# Fitting a minibinder to a Streptomyces helix-turn-helix protein

How does a small protein grip a surface that mixes positive charges, an acidic side chain, aromatic rings and a short strand? Each polar group it buries gives up water and needs a partner in return. That is the problem posed by this helix-turn-helix protein from Streptomyces.

Target sequence: MTYIPWFSMRHRSTVQCVLDLRSSFGLAVREARVQLGWSQERLSVESGLDRTYVSGLERGKRNPSLLTQARLADALGTPLYVLVKQAEESASAVRLQSG

Starting minibinder, 94 residues: HIDAEVKIERDDDKGIIEVNAEFNDGRQFGAELDYKKNEFTINIYDALGGVLYEAKWKDIYSPTPASVEVPGTEEERQIATDILQAALAELAKQ

Co-folded model of the target and the binder:
Amino acid sequence: MTYIPWFSMRHRSTVQCVLDLRSSFGLAVREARVQLGWSQERLSVESGLDRTYVSGLERGKRNPSLLTQARLADALGTPLYVLVKQAEESASAVRLQSG
Amino acid sequence: HIDAEVKIERDDDKGIIEVNAEFNDGRQFGAELDYKKNEFTINIYDALGGVLYEAKWKDIYSPTPASVEVPGTEEERQIATDILQAALAELAKQ
């Protein structure tokens, strides 16, 4: 068995995952961006975040810090609490429907 | 030592293997192996979403990237090589 000290893999590539807050927040960001008529590139410029980071964030692949969330909200012209509220409501609705 | 929780996701319809991870020091990375186009890209981010390393391969079997937009540290370059090898190993599965 080969030890890779920096790399401890937990493989989930084929497992269907329950929608989590990262996915719900990413969706809220994407929806706000689309409502403005903005491309991901435009949001990248306005937030100062790399376009690939924005793309991954919208798909739930990133764990943004509070400050990064604040930068996104500011760029989108919306209070952060609105994005978080939308994300929490979306995540809660999915869990209740699966019950 | 630095540990990362790594997710590997394969989509054979698109010809993509995506690798995403979060390190225990707050760094994150996203990588994409496009085996239909023979391309690999990787970005390593700090905890605030700033880019620490950004590189692209135009040949997924090349030992070195074709371009480097943001040069990382030796550690980050080694991480990229290791992630590419992990993606290639996933591609080799049935």

All structures and outcomes here are computed predictions, with no experiment behind them. Each mutant is compared with its parent, the best design so far.

## G30R

The binder's Gly30, in strand 3, grazes target Arg62. If the parent acquires G30R, which way does predicted binding move?

Sharply downward, with no reliable bound arrangement. Arginine plausibly brings both crowding and like charge to Arg62.

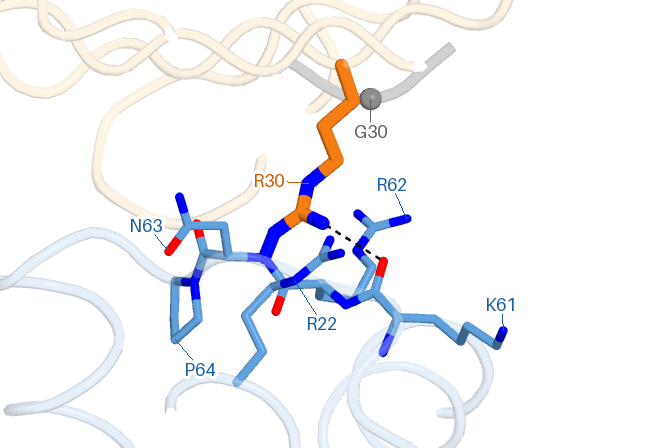
G30R beside target Arg62 and Asn63, with the old residue gray, the new orange and the target blue. These views use one predicted model apiece and draw its polar contacts as dashes; only those that persist from model to model count as bonds in the text.

## I8G/E9T/Q28V/G49T

In binder strand 1, Ile8 has no steady partner and Glu9 pairs with target Lys61. Strand 3's Gln28 hydrogen-bonds to the backbone of target Asn63, while loop residue Gly49 skims the surface. True or false: this mutant and the parent bind about equally?

False; predicted binding is far worse, and no convincing complex forms. Lost polar contacts or a glycine-loosened strand could be responsible.

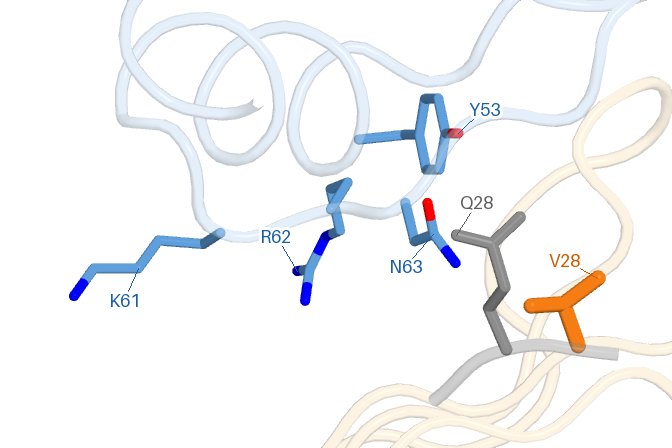
Q28V with target Tyr53, Lys61, Arg62 and Asn63.

## N20E/G30Y

Asn20, in binder strand 2, rests against target Lys61 and hydrogen-bonds to target Arg62, which Gly30 grazes. Is binding better or worse after N20E/G30Y?

Far worse, the prediction says, with no dependable placement. Glutamate seems suited to basic neighbors, so crowding at position 30 is again a suspect, though not isolated here.

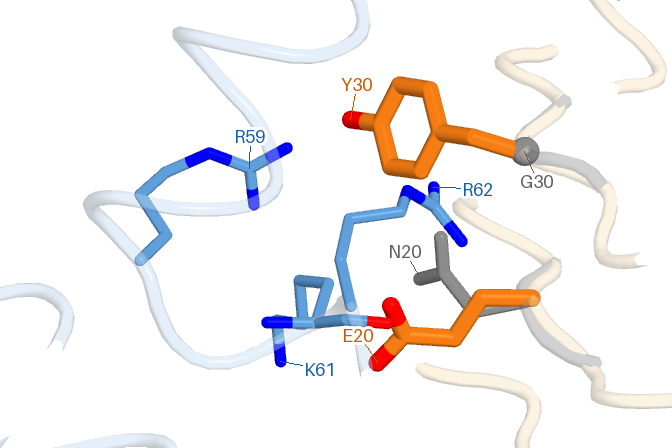
N20E/G30Y overlaid on the parent's pose, near target Arg59, Lys61 and Arg62.

## E18Q/E54N

The binder's Glu18, in strand 2, forms a salt bridge with target Arg59, while strand 5's Glu54 sits near the like-charged target Asp50. Does this mutant bind more or less avidly?

Less avidly, as modelled, and its placement is uncertain. Losing the bridge may cost more than easing the repulsion returns.

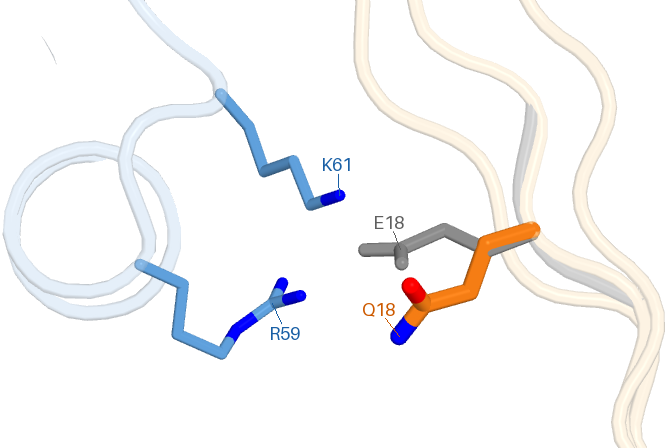
E18Q overlaid on the parent's pose, near target Arg59 and Lys61.

## E18V/A47S

Glu18 bridges to target Arg59, and the binder's loop residue Ala47 brushes target Ser65 and Thr68. Where would E18V/A47S take predicted binding?

Far downward, leaving no trustworthy complex. Both mutants lacking Glu18 suffer, which suggests its charge matters, although each carries a second mutation.

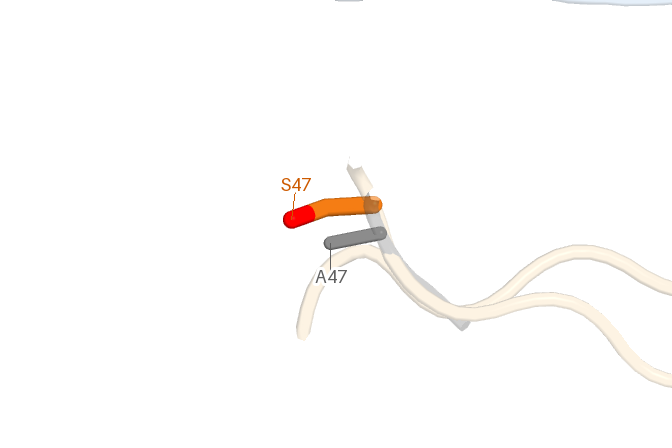
A47S, with no target residue near enough to draw.

## I83N

Ile83, on the binder's helix, lies against target Trp6. Suppose we claim that I83N leaves binding about equal. Is that true?

No; the mutant is predicted to bind far worse and has no reliable placement. A polar amide is probably a poor substitute for hydrocarbon here, whether against the ring or within the binder's fold.

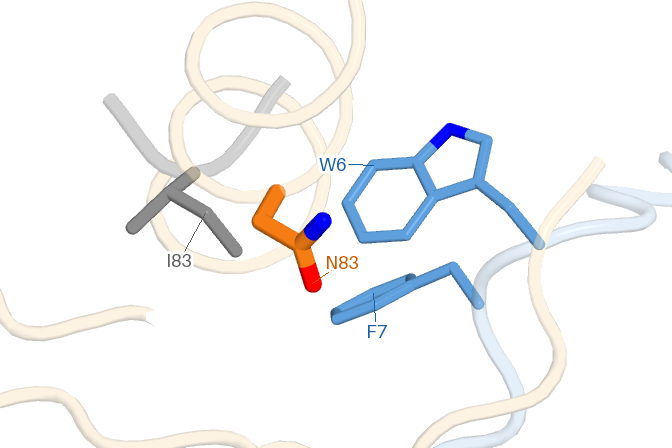
I83N overlaid on the parent's pose, near target Trp6 and Phe7.

## F29A

The parent is still the starting design. Its Phe29, in strand 3, hydrogen-bonds through its backbone to target Arg62. Would alanine bind better or worse?

Better, by prediction, and this mutant becomes the parent. Ala29 keeps the bond, and the binder shifts on the target. Removing the ring may allow better seating, but the unchanged contact does not explain the gain.

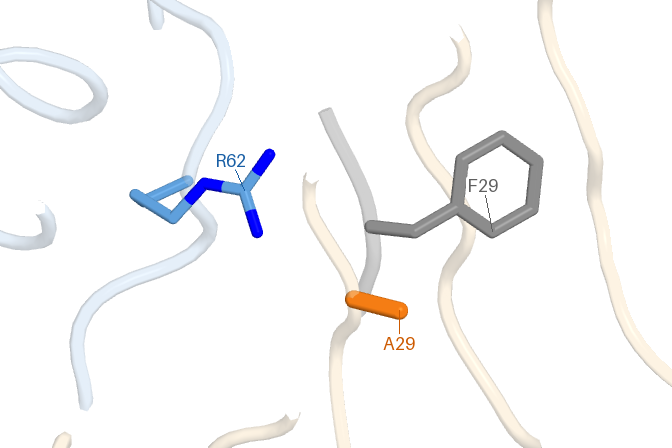
F29A beside target Arg62.

## I2L/K7E/V51A/A66H

The binder's Ile2 (strand 1) and Ala66 (strand 6) lack steady partners. Lys7, in strand 1, brushes target Tyr3, and loop residue Val51 leans on target Asp50. Should we expect this mutant to bind more or less avidly?

More avidly, in the model, so all four mutations carry forward. The binder shifts again: Leu2 meets target Phe7, Glu7 forms a salt bridge with target Arg12, and the backbone at Leu2 and Ala4 pairs with the target strand bearing Ser8 and Arg10. Ala51 still touches Asp50, and His66 has no steady partner. Strand pairing and matched charge are likely contributors, but no single mutation can take the credit.

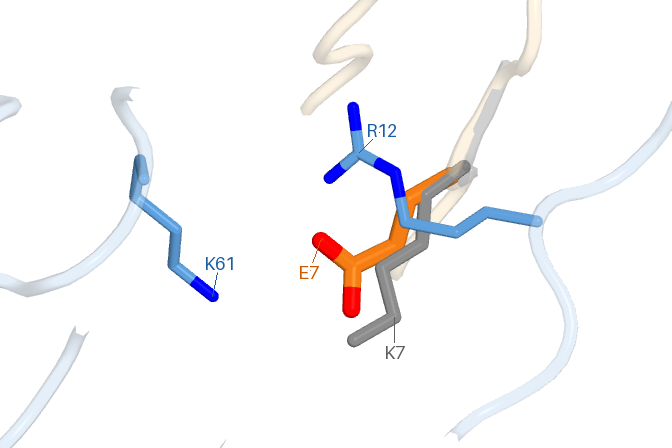
K7E near target Arg12 and Lys61, with the old binder overlaid on the new pose.

## A21V/L48D

Ala21, in binder strand 2, skims target Arg12 and Arg62. Loop residue Leu48 lies against target Leu67, its backbone bonded to target Thr68. Which way would A21V/L48D move predicted binding?

Probably nowhere, and the parent stays. Val21 has no steady contact, while Asp48 keeps the backbone bond and adds a hydrogen bond to target Ser65. Elsewhere, binder Glu5 pairs with target Arg10 and binder Ile8 leaves target His11. Polar gains may offset packing losses.

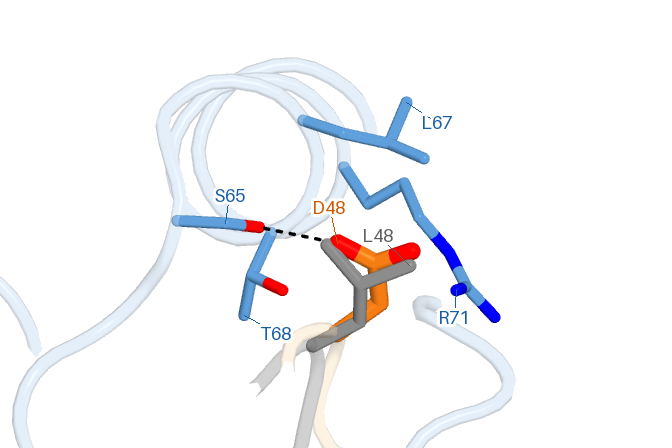
L48D with target Ser65, Leu67, Thr68 and Arg71.

## A51V/E54R

The binder's Ala51 touches target Asp50, and Glu54 holds a negative charge near that same carboxylate. True or false: A51V/E54R binds about as well as the parent?

False; it is predicted to bind better and becomes the parent. The restored Val51 still touches Asp50, while Arg54 forms a salt bridge with it and hydrogen-bonds to target Thr52. Binder Asn43 and Tyr45 lose some packing. Turning repulsion into attraction is the likely benefit, although valine may contribute.

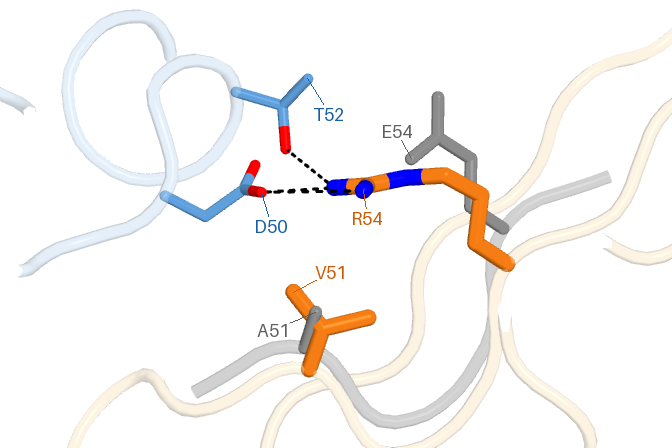
A51V/E54R beside target Asp50 and Thr52.

## L2V/I79V/Q85F/A86S

The binder's Leu2 contacts target Phe7 and Ser8. Along its helix, Ile79, Gln85 and Ala86 meet target Phe7, Tyr3 and Met9, respectively. Is binding better or worse with all four replaced?

Neither; it is expected to be similar, and the parent stays. Yet none of the new residues holds a steady contact, and binder His1, Ile8 and Gln78 lose interactions too. The contacts do not explain this tolerance.

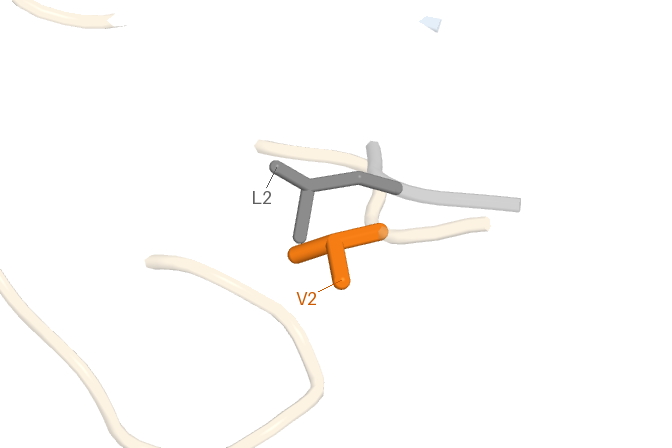
L2V, with the old binder overlaid on the new pose and no target residue close enough to show.

## N43T/T81E

Asn43, in binder strand 4, just reaches target Thr52, and Thr81, on the helix, rests on target Tyr3. Does N43T/T81E bind more or less avidly?

About equally, by prediction, so neither mutation is kept. Thr43 touches Thr52 just as lightly, and Glu81 has no steady partner. Both original contacts appear peripheral.

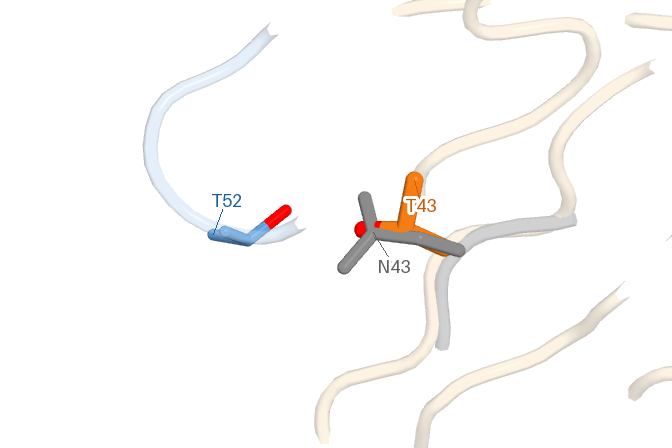
N43T beside target Thr52.

## E22V/F23I/A47S/G49N

In binder strand 2, Glu22 bridges to target Arg22 and hydrogen-bonds to target Asn63, while Phe23 meets target Phe7. The binder's Ala47 and Gly49 make only glancing loop contacts. Where does predicted binding go with these mutations?

Steeply down, with no credible bound arrangement. Valine cannot replace glutamate's polar interactions, but the lost ring or altered loop could also matter; positions 47 and 49 changed in earlier poor mutants too.

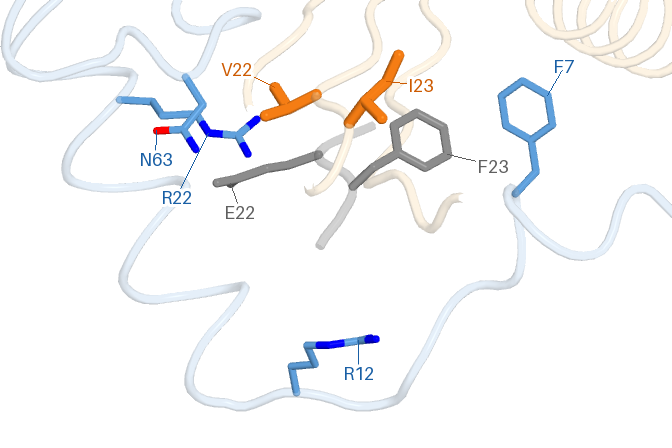
E22V/F23I with target Phe7, Arg12, Arg22 and Asn63.

## H1Q/Y45F

The binder's terminal His1 hydrogen-bonds to target Ser8. Tyr45, in strand 4, bonds to target Thr52 and nestles against target Tyr53 and Arg62. Is it true that H1Q/Y45F roughly matches the parent?

True, as computed, and the parent stays. Gln1 only brushes Ser8, while Phe45 loses the hydrogen bond but keeps the packing. The hydroxyl therefore seems dispensable.

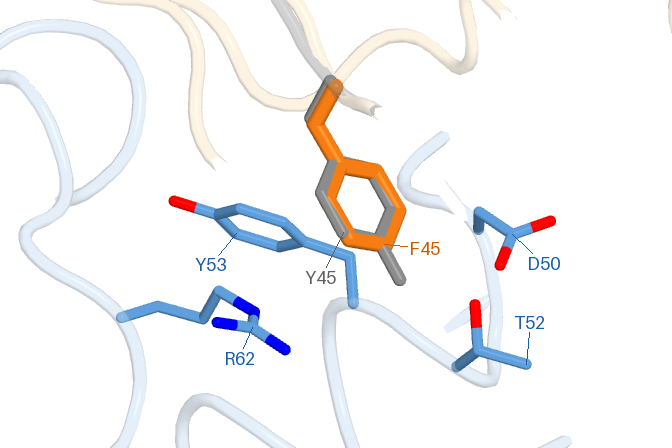
Y45F with target Asp50, Thr52, Tyr53 and Arg62.

## D82S

Asp82, on the binder's helix, fits against the target's N-terminal loop, hydrogen-bonding to its Tyr3 and the backbone of its Trp6 and Phe7. Would serine bind better or worse?

Neither; predicted binding is similar, and Asp82 stays. Ser82 keeps only packing against Phe7, and binder Ala86 leaves target Met9. However, binder His1 gains contacts with target Pro5, Trp6 and Phe7, which may compensate.

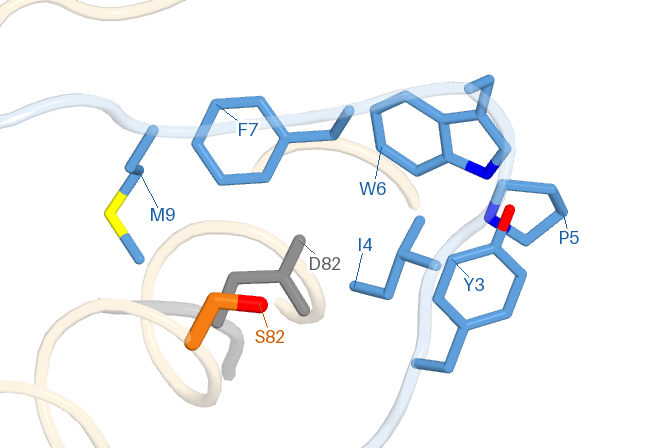
D82S with target Tyr3, Pro5, Trp6, Phe7 and Met9.

## N43F

The binder's Asn43 still only grazes target Thr52. Would phenylalanine there bind more or less avidly?

Less avidly, the model suggests. Phe43 settles against Thr52, but binder Arg54 loses its hydrogen bond to that residue. Since threonine is tolerated at position 43, the ring's bulk probably disturbs its neighbor.

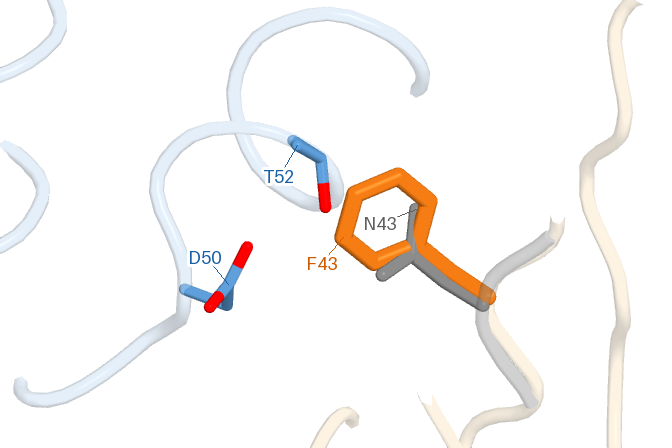
N43F beside target Asp50 and Thr52.

## Q28R/G30A/R54N/T81S

The binder's Gln28 contacts target Arg62 and Asn63, with Gly30 close by. Arg54 engages target Asp50 and Thr52, and Thr81 touches target Tyr3. In which direction would these mutations move predicted binding?

Far downward, with no dependable complex. Added charge and bulk near Arg62 and the lost bridge to Asp50 are all plausible causes.

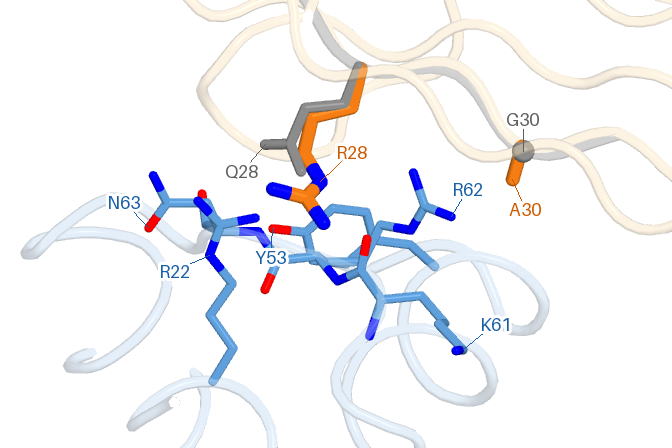
Q28R/G30A overlaid on the parent's pose, near target Arg22, Arg62 and Asn63.

## E22D

The binder's Glu22 engages target Arg22 and Asn63, and E22D shortens it by one carbon. True or false: binding stays about equal?

True, by prediction, so the parent stays. Asp22 gives up Asn63 but bridges to both target Arg12 and Arg22, while binder His1 loses its bond to target Ser8. Charge seems more important here than reach.

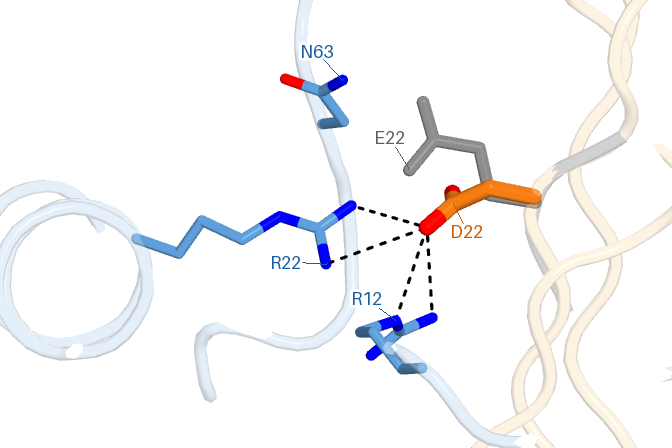
E22D with target Arg12, Arg22 and Asn63.

## What this target wants from a binder

The best design carries I2L/K7E/F29A/E54R/A66H. It has a confidently modelled interface and is predicted to bind far better than the start.

Final sequence: HLDAEVEIERDDDKGIIEVNAEFNDGRQAGAELDYKKNEFTINIYDALGGVLYRAKWKDIYSPTPHSVEVPGTEEERQIATDILQAALAELAKQ

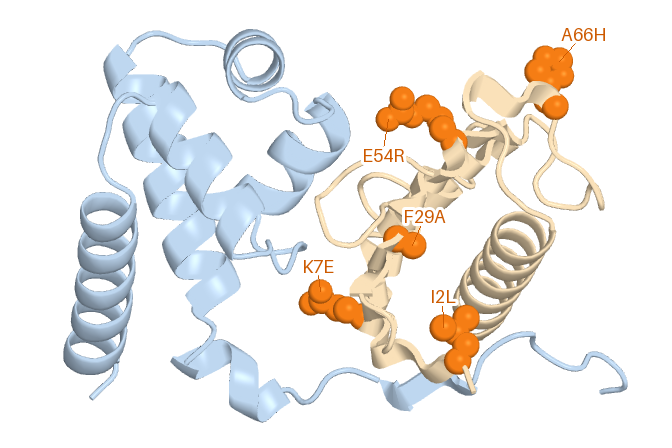
The final complex, with the target pale blue, the binder pale orange and side chains differing from the start as orange spheres.

The predictions favor a binder whose first strand pairs, through the backbone at positions 2, 4 and 6, with target Ser8, Arg10 and Arg12. They also favor locally matched charges: acids at 7, 9, 18 and 22 facing target Arg12, Lys61, Arg59 and Arg22, and arginine at 54 facing target Asp50. Much of this evidence comes from combined mutations.

Around target Arg62 and Asn63, the favored binder has neutral amides at 20 and 28, alanine at 29 and glycine at 30. It keeps an aromatic ring at 45 against target Tyr53, and hydrophobic side chains at 23 and 83 against target Phe7. Binder positions 48, 81 and 82 appear more forgiving.

The predictions argue against bulk or positive charge at binder position 30, a large ring at 43, a polar amide at 83, and removing the acids that face the target's basic residues.